# Shaping a minibinder against a CopM family metallochaperone

The target is a CopM family metallochaperone from Gammaproteobacteria, possibly a single domain of the protein. Its binding site is mostly helical, combining a hydrophobic stretch near the N-terminus with a highly charged surface toward the C-terminus.

Target sequence: MKSTPLLFLVAAALSTYLWAADPDANPNIEQMHKDYMAPMSQMSESMHKGVMADDPDVAFASGMLAHHEGAVAMAKVQLKYGKDAQMRKLAENVIKTQEAEIVEMKAWLAKHPASGH

The starting binder, a 93-residue helical minibinder: MTPRERAREILREFAEEAREIEDLARRVFEENPDLSEQQIGDVYVRLLDALRELLRIVEREAPDYADLLEEAYRIKPETIAGIYEAMEEARAR

Backbone model:
């Protein structure tokens, strides 16, 4: 399978993005604040639900999974708006390492379903 | 086709798509040697979002096969690491 409709759309979207004449202009600080608030709100709700599991290991994995999803989303906001090389590199590394931890917790949870009792 | 055989086919397609995303990253950086740091980061995020959507398909279509999900969960971070390497190589030029 050489390509799928989704991959074709992704490649086309990248080409359009790179073709667009745009220097980036000034960052929209108000939008940056809104972009941070959305993942923070989702993270808070999901962490609360996750840590309420009765099994302590499930509570850890479910709560930390939600935390890491929020952390990755915040790192993406940094890459959208941030200019400092050190903080941008930190964000790239947060994404790389925490995505690996996210899937580790998902894999563990798939084998250790929340208590049915 | 059995449900497990269908799930394995979905996993195989995901593995192919992940490789194609990494290849796309390498071609984009090779064909565009003058990307700014902002553009490099935007490509990284866009490709990671695509990979996330592809994995969601596996999770939705094959939720009951923990061993197959584990393989998909191994592929994603490996793909991200490959994209990250491509970014570092582009910066080194």
């Amino acid at each position: 399978m050489k390509s799928t409709p989704l991959l074709f759309l992704v490649a086309a979207a990248l080409s359009t993005y790179l073709w667009a004449a745009d220097p980036d202009a000034n960052p929209n600080i108000e939008q940056m604040h809104k972009d941070y608030m959305a993942p923070m709100s989702q993270m808070s709700e999901s962490m609360h639900k996750g840590v309420m599991a009765d099994d302590p290991d499930v509570a850890f994995a479910s709560g930390m999974l939600a935390h890491h999803e929020g952390a990755v989303a915040m790192a993406k906001v940094q890459l959208k708006y941030g200019k400092d090389a050190q903080m941008r590199k930190l964000a790239e590394n947060v994404i790389k390492t925490q995505e690996a931890e996210i899937v580790e917790m998902k894999a563990w949870l798939a084998k250790h379903p929340a208590s049915g009792h | 086709m059995t449900p497990r055989e269908r799930a394995r086919e979905i996993l195989r397609e995901f593995a192919e798509e992940a490789r194609e995303i990494e290849d796309l990253a390498r071609r984009v950086f090779e064909e565009n040697p003058d990307l700014s740091e902002q553009q490099i980061g935007d490509v990284y995020v866009r490709l990671l979002d695509a990979l996330r959507e592809l994995l969601r398909i596996v999770e939705r279509e094959a939720p009951d096969y923990a061993d197959l999900l584990e393989e998909a969960y191994r592929i994603k971070p490996e793909t991200i690491a490959g994209i990250y390497e491509a970014m570092e190589e582009a910066r080194a030029r």

All structures and outcomes here are computed predictions, not measurements. Each variant is built on the best design so far, called the baseline, and compared with it.

## 1. Position 16

Binder E16, in helix 1, rests against target M1. What comes of mutating E to T at position 16?

The variant ranks about the same, and the baseline stays. T16 has no lasting contact with the target, which suggests that touching M1 here adds little.

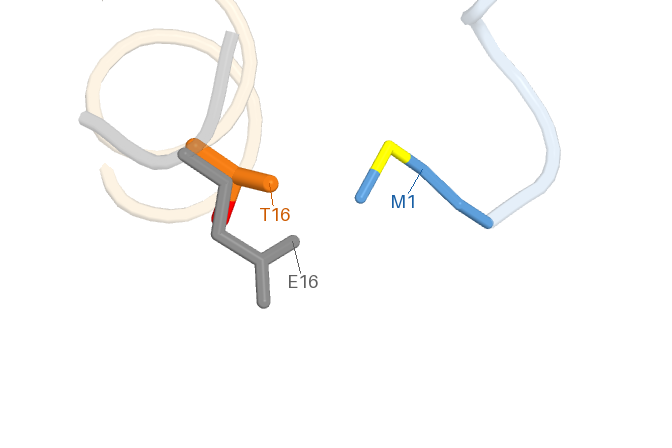
E to T at position 16 near target M1, with the old side chain in gray, the new one in orange and target residues in blue. Only one of the repeated predictions is pictured each time, with dashes for its possible hydrogen bonds; the text goes by what most predictions agree on, which may be fewer bonds.

## 2. Positions 53, 73 and 88

Binder E53 grazes target L6, Y73 lies across target V103, K106 and A107, and E88 pairs with target K89 near the like-charged E92. How does the binder fare with E to L at position 53, Y to N at 73 and E to M at 88?

It is predicted to bind far worse and is discarded. No reliable pose emerges. Losing both an aromatic ring and a salt bridge could be responsible, but the mutations cannot be separated.

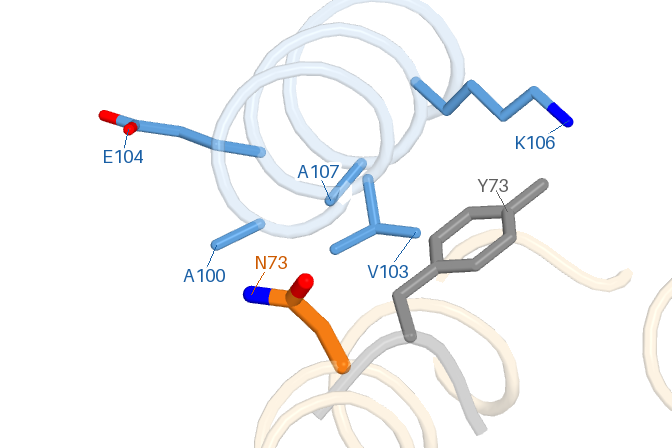
Y to N at position 73, overlaid on the earlier pose beside target A100, V103, E104, K106 and A107.

## 3. Position 73

What if the only mutation is Y to L at position 73, the helix 3 residue covering target V103, K106 and A107?

This variant ranks lower and is dropped. L73 only brushes V103, and binder Y84 loses its hydrogen bond to target K89. Leucine is hydrophobic but apparently lacks the ring's reach and breadth.

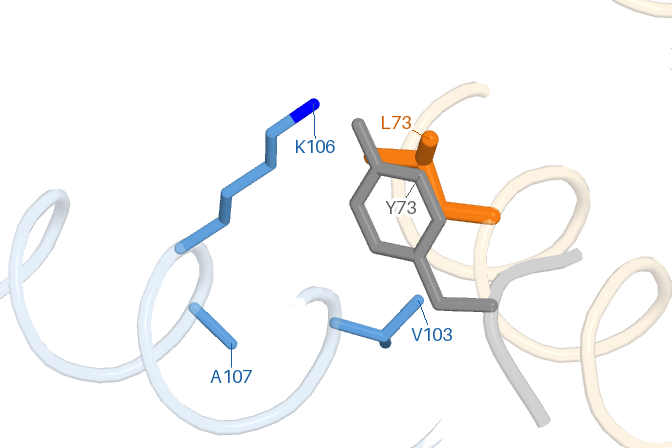
Y to L at position 73, with target V103, K106 and A107.

## 4. Position 38

Binder Q38, in helix 2, hydrogen-bonds to the backbone of target L79 and K80. What does Q to E at position 38 do?

The mutation is computed to be unfavorable and is not kept. E38 makes only glancing contacts, although binder E17 gains a hydrogen bond to the backbone of target S3. Glutamine can donate hydrogen bonds to backbone carbonyls and charged glutamate cannot, which probably explains the loss.

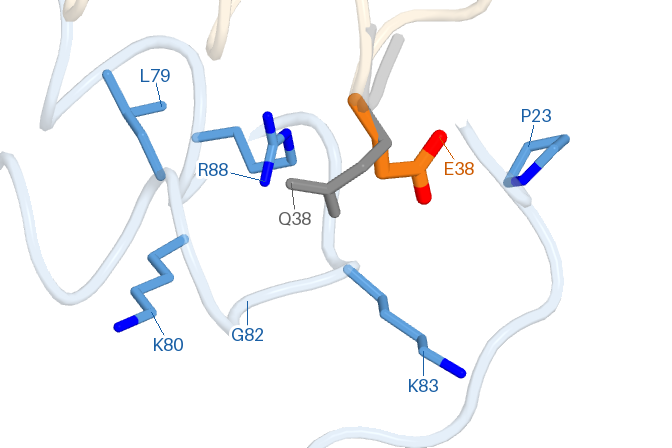
Q to E at position 38, with target P23, L79, K80, G82, K83 and R88.

## 5. Position 59

Binder E59, in helix 2, forms a salt bridge with target K106. How does E to Y at position 59 compare?

Predicted binding is worse, so E59 stays. Y59 finds no stable partner. Binder E70 also loses its bridge to target K111, and binder Q38 shifts to target R88. The negative charge likely helps hold this lysine-rich edge.

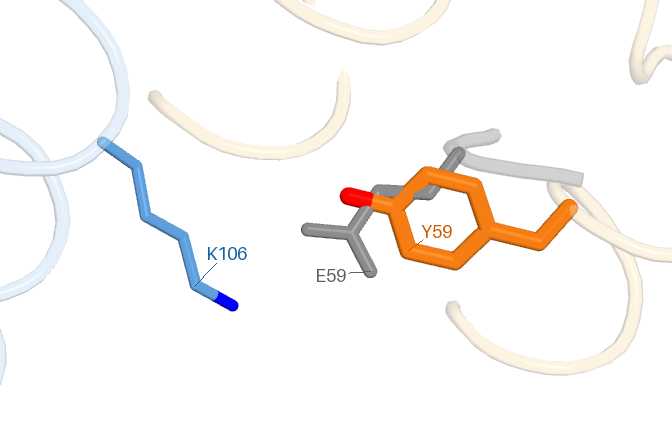
E to Y at position 59, with target K106.

## 6. Position 66

Binder A66, in helix 3, has no persistent target contact. What follows from A to V at position 66?

The variant is predicted to bind better and becomes the baseline. V66 nestles against target A110 and K111. Its extra methyl groups seem to fill a gap that alanine cannot span.

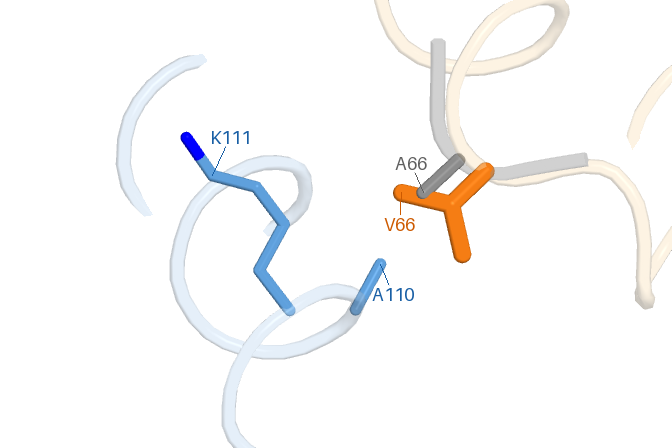
A to V at position 66, with target A110 and K111.

## 7. Positions 46, 64 and 76

Binder R46 leans on target L14 and Y17, D64 sits in a loop with no regular partner, and binder K76 forms a salt bridge with target E99. What is the effect of R to I at position 46, D to H at 64 and K to Y at 76?

The variant ranks higher, and all three mutations carry forward. I46 keeps arginine's partners, H64 stays free, and Y76 hydrogen-bonds to E99 while lying against E99 and target V103. Some packing on target L7 and I95 disappears. Tyrosine's mix of polar and nonpolar contact may help, but its share is not isolated.

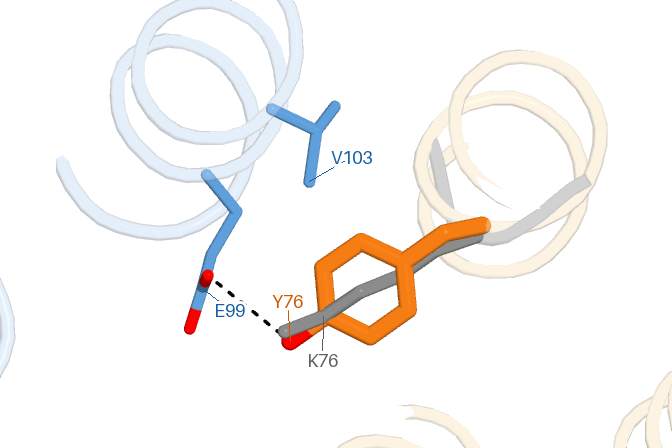
K to Y at position 76, with target E99 and V103.

## 8. Positions 39, 48 and 52

In helix 2, binder Q39 touches target Y17 and L48 grazes target I95. Binder R52 now bridges target E69 and E99, near the positive target K76. Where do Q to D at position 39, L to I at 48 and R to K at 52 lead?

Together they are computed to be favorable, giving a new baseline. D39 adds a hydrogen bond to Y17, and I48 settles onto I95. K52 keeps both bridges, packs against E99 and no longer crowds target K76. Any of these could contribute.

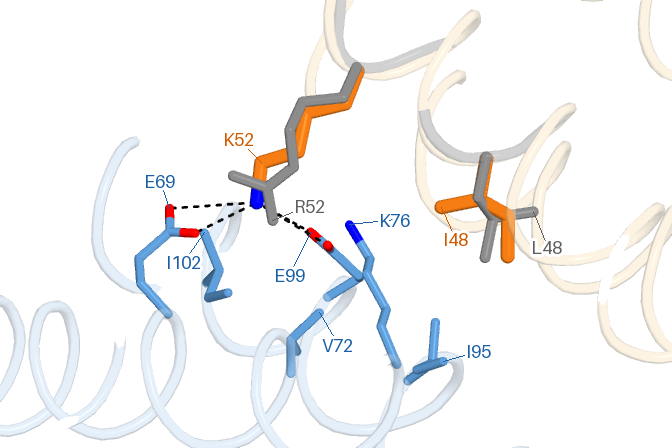
R to K at position 52 and L to I at 48, with target E69, V72, K76, I95, E99 and I102.

## 9. Positions 17, 73 and 76

Binder E17 hydrogen-bonds to target S3 and touches target L7. Binder Y73 covers target V103, K106 and A107, while Y76 engages target E99 and V103. What happens with E to F at position 17, Y to R at 73 and Y to E at 76?

The variant ranks far lower and is rejected. Its pose is too uncertain to read. Plausibly, removing both rings exposes V103 while setting like charges near K106 and E99.

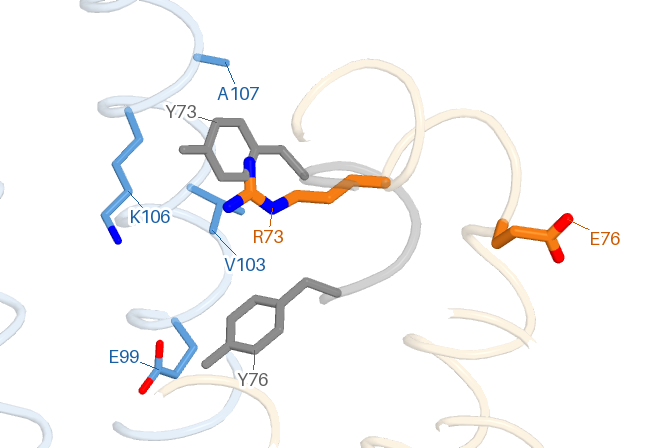
Y to R at position 73 and Y to E at 76, overlaid on the earlier pose beside target E99, V103, K106 and A107.

## 10. Positions 42, 47 and 57

Binder D42 hydrogen-bonds to target Y17, L47 contacts target L14, and I57 meets target M1. How does helix 2 respond to D to L at position 42, L to N at 47 and I to F at 57?

Binding is predicted to be much worse, and the baseline holds. No dependable pose is found. Leucine cannot hydrogen-bond to Y17 and polar asparagine is a poor match for L14, though neither is proven responsible.

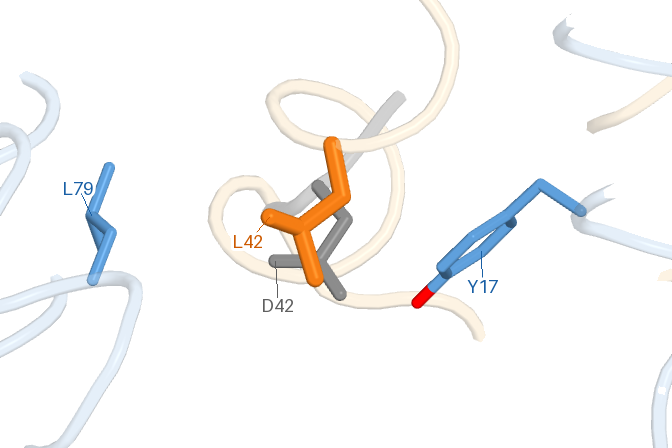
D to L at position 42, overlaid on the earlier pose beside target Y17 and L79.

## 11. Positions 17, 46 and 73

Binder E17 contacts target S3 and L7, I46 sits on target L14, and Y73 spans target V103, K106 and A107. What results from E to K at position 17, I to L at 46 and Y to K at 73?

The set is computed to be strongly unfavorable and is dropped. K17 still bonds to S3 and L46 still meets L14, but K73 retains only V103. Helix 2 also loses packing on target L14, Y17 and L79. The missing ring is a likely contributor.

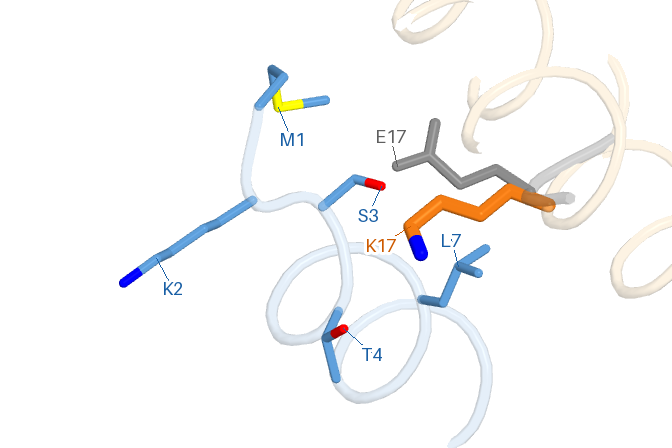
E to K at position 17, with target M1, K2, S3, T4 and L7.

## 12. Positions 39, 44 and 46

Binder D39 bonds to target Y17 and I46 touches target L14. Binder Y44 lies against target L79, E92 and I95, hydrogen-bonding to the E92 backbone. How do D to E at position 39, Y to T at 44 and I to V at 46 perform?

The variant ranks lower and is set aside. V46 keeps L14, but E39 leaves Y17 and T44 holds nothing consistently. Binder Y84 loses its bonds to target K89 and N93. Threonine is probably too small to replace the ring, though the other mutations may matter too.

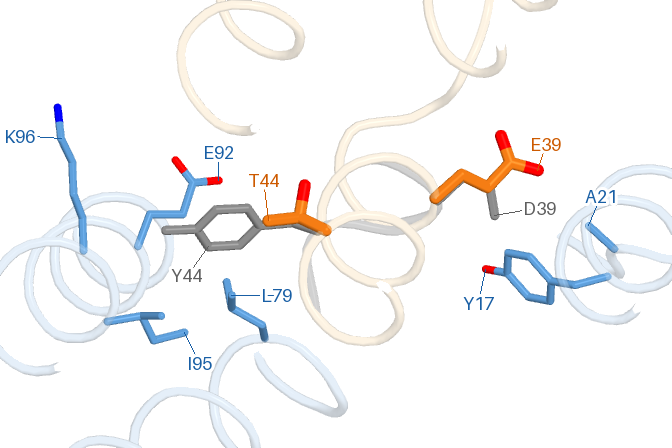
Y to T at position 44 and D to E at 39, with target Y17, A21, L79, E92, I95 and K96.

## 13. Positions 21, 32 and 43

Binder I21 touches target L7, loop residue N32 skims target L18, and V43 rests on target L14. What is the net result of I to T at position 21, N to D at 32 and V to I at 43?

Predicted binding is essentially unchanged, so the baseline remains. I43 extends to target Y17 and L18, while T21 and D32 disengage and binder Y84 loses its bonds to target K89 and N93. Gains and losses may cancel.

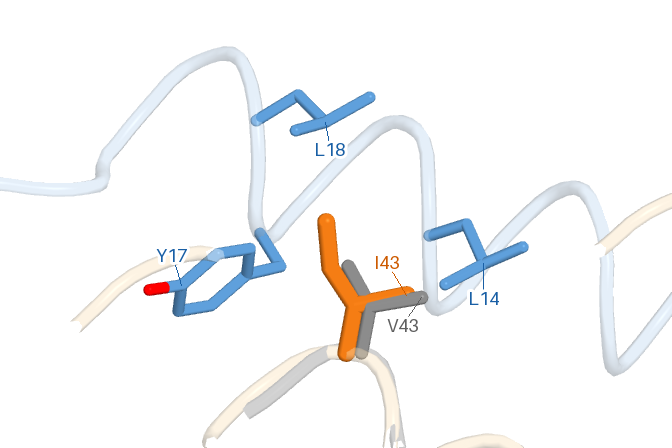
V to I at position 43, with target L14, Y17 and L18.

## 14. Position 10

Binder I10, in helix 1, makes faint contact with target M1. What about I to T at position 10?

The variant ranks level with the baseline and is not adopted. T10 has no regular contact, again suggesting that M1 offers little.

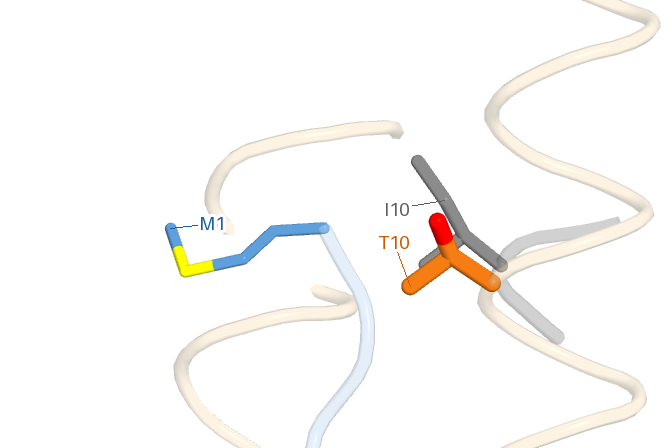
I to T at position 10, with target M1.

## 15. Positions 13, 41 and 66

Binder E13 touches target M1, G41 grazes target R88, and V66 contacts target A110 and K111. What do E to A at position 13, G to A at 41 and V to L at 66 bring?

This variant is predicted to bind far worse and is discarded. None of the new residues keeps a steady contact, and binder E37 loses its backbone hydrogen bond to R88. Added bulk at 41 or 66 may displace the binder, but the cause is unresolved.

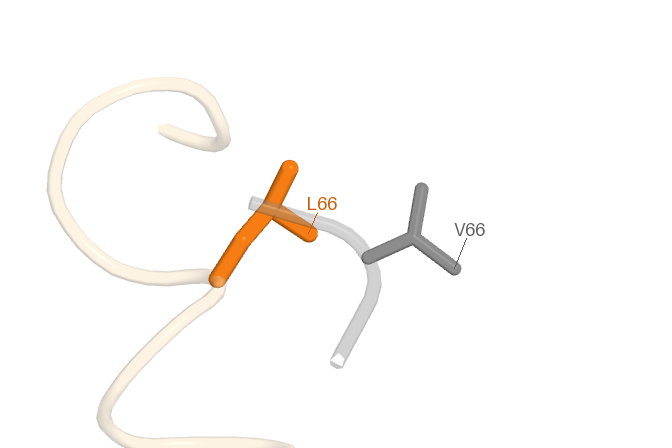
V to L at position 66, with the old binder overlaid on the new pose and no target residue close enough to draw.

## 16. Positions 17, 76 and 80

Binder E17 bonds to target S3, Y76 bonds to target E99, and I80 rests on target K96 and E99. How does the design do with E to R at position 17, Y to L at 76 and I to T at 80?

It ranks lower, leaving the baseline in place. R17 keeps only target L7. L76 preserves tyrosine's packing without its hydrogen bond, and T80 keeps only K96. A looser hold on E99 is one possible explanation.

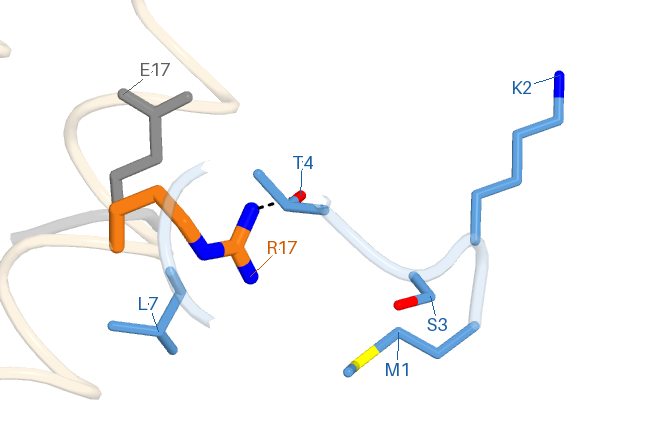
E to R at position 17, with target M1, K2, S3, T4 and L7.

## 17. Positions 13, 70 and 73

Binder E13 meets target M1, E70 packs and pairs with target K111, and Y73 covers target V103, K106 and A107. What follows from E to Q at position 13, E to D at 70 and Y to K at 73?

The combination is computed to be unfavorable and is not kept. Q13 leaves M1, and the shorter D70 keeps only the salt bridge. K73 touches V103 and A107 but not K106, which also loses its bridge to binder E59. Repulsion between the lysines may contribute.

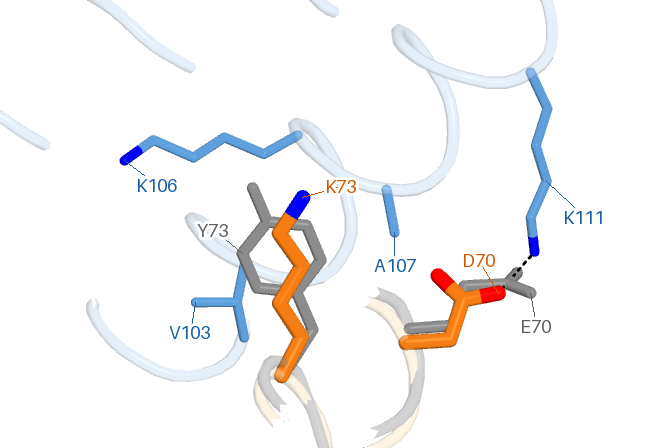
Y to K at position 73 and E to D at 70, with target V103, K106, A107 and K111.

## 18. Position 55

Binder L55, in helix 2, lightly touches target V103. What does L to P at position 55 do?

Predicted binding worsens, so leucine stays. P55 has no stable contact, and binder Y84 loses its bond to target N93. Proline lacks a backbone NH and probably distorts the helix.

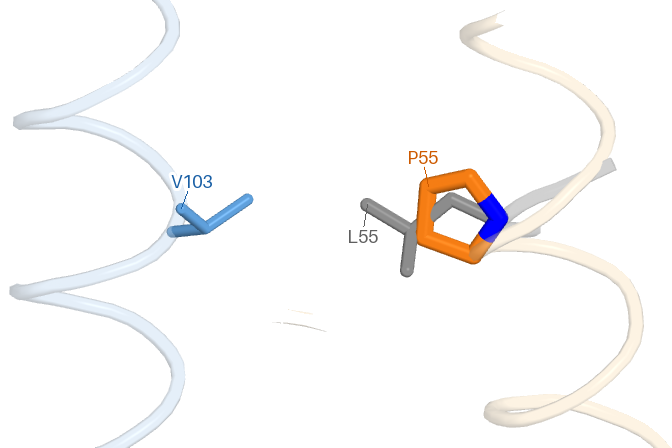
L to P at position 55, with target V103.

## What this target wants

The best design is variant 8, which combines the mutations of variants 6, 7 and 8. It ranks far higher than the start and has a confidently predicted interface.

Final sequence: MTPRERAREILREFAEEAREIEDLARRVFEENPDLSEQDIGDVYVILIDALKELLRIVEREAPHYVDLLEEAYRIYPETIAGIYEAMEEARAR

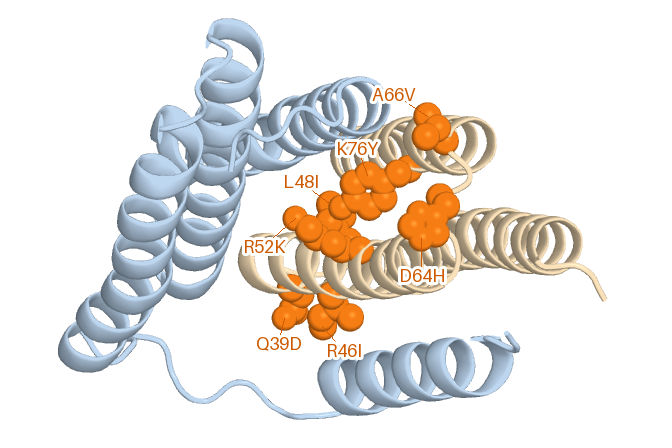
The final complex, with the target in pale blue, the binder in pale orange and side chains that differ from the start as orange spheres.

The predictions favor an interface carried by binder helices 2 and 3. The clearest preferences, each tested alone, are tyrosine at 73 over target V103, K106 and A107, valine at 66 against target A110 and K111, glutamine at 38 for the target backbone at L79, and glutamate at 59 facing target K106.

Grouped mutations give less certain support to tyrosines at binder 44 and 76, which combine packing with hydrogen bonds to target E92 and E99. The best model also places aliphatic residues at 43, 46, 47 and 48 against target L14 and I95, aspartates at 39 and 42 beside target Y17, and lysine at 52 between target E69 and E99.

The predictions argue against replacing the interface tyrosines, removing hydrogen-bond donors or charges that have partners, and putting proline within helix 2. Contacts from binder 10 and 16 to target M1 appear dispensable.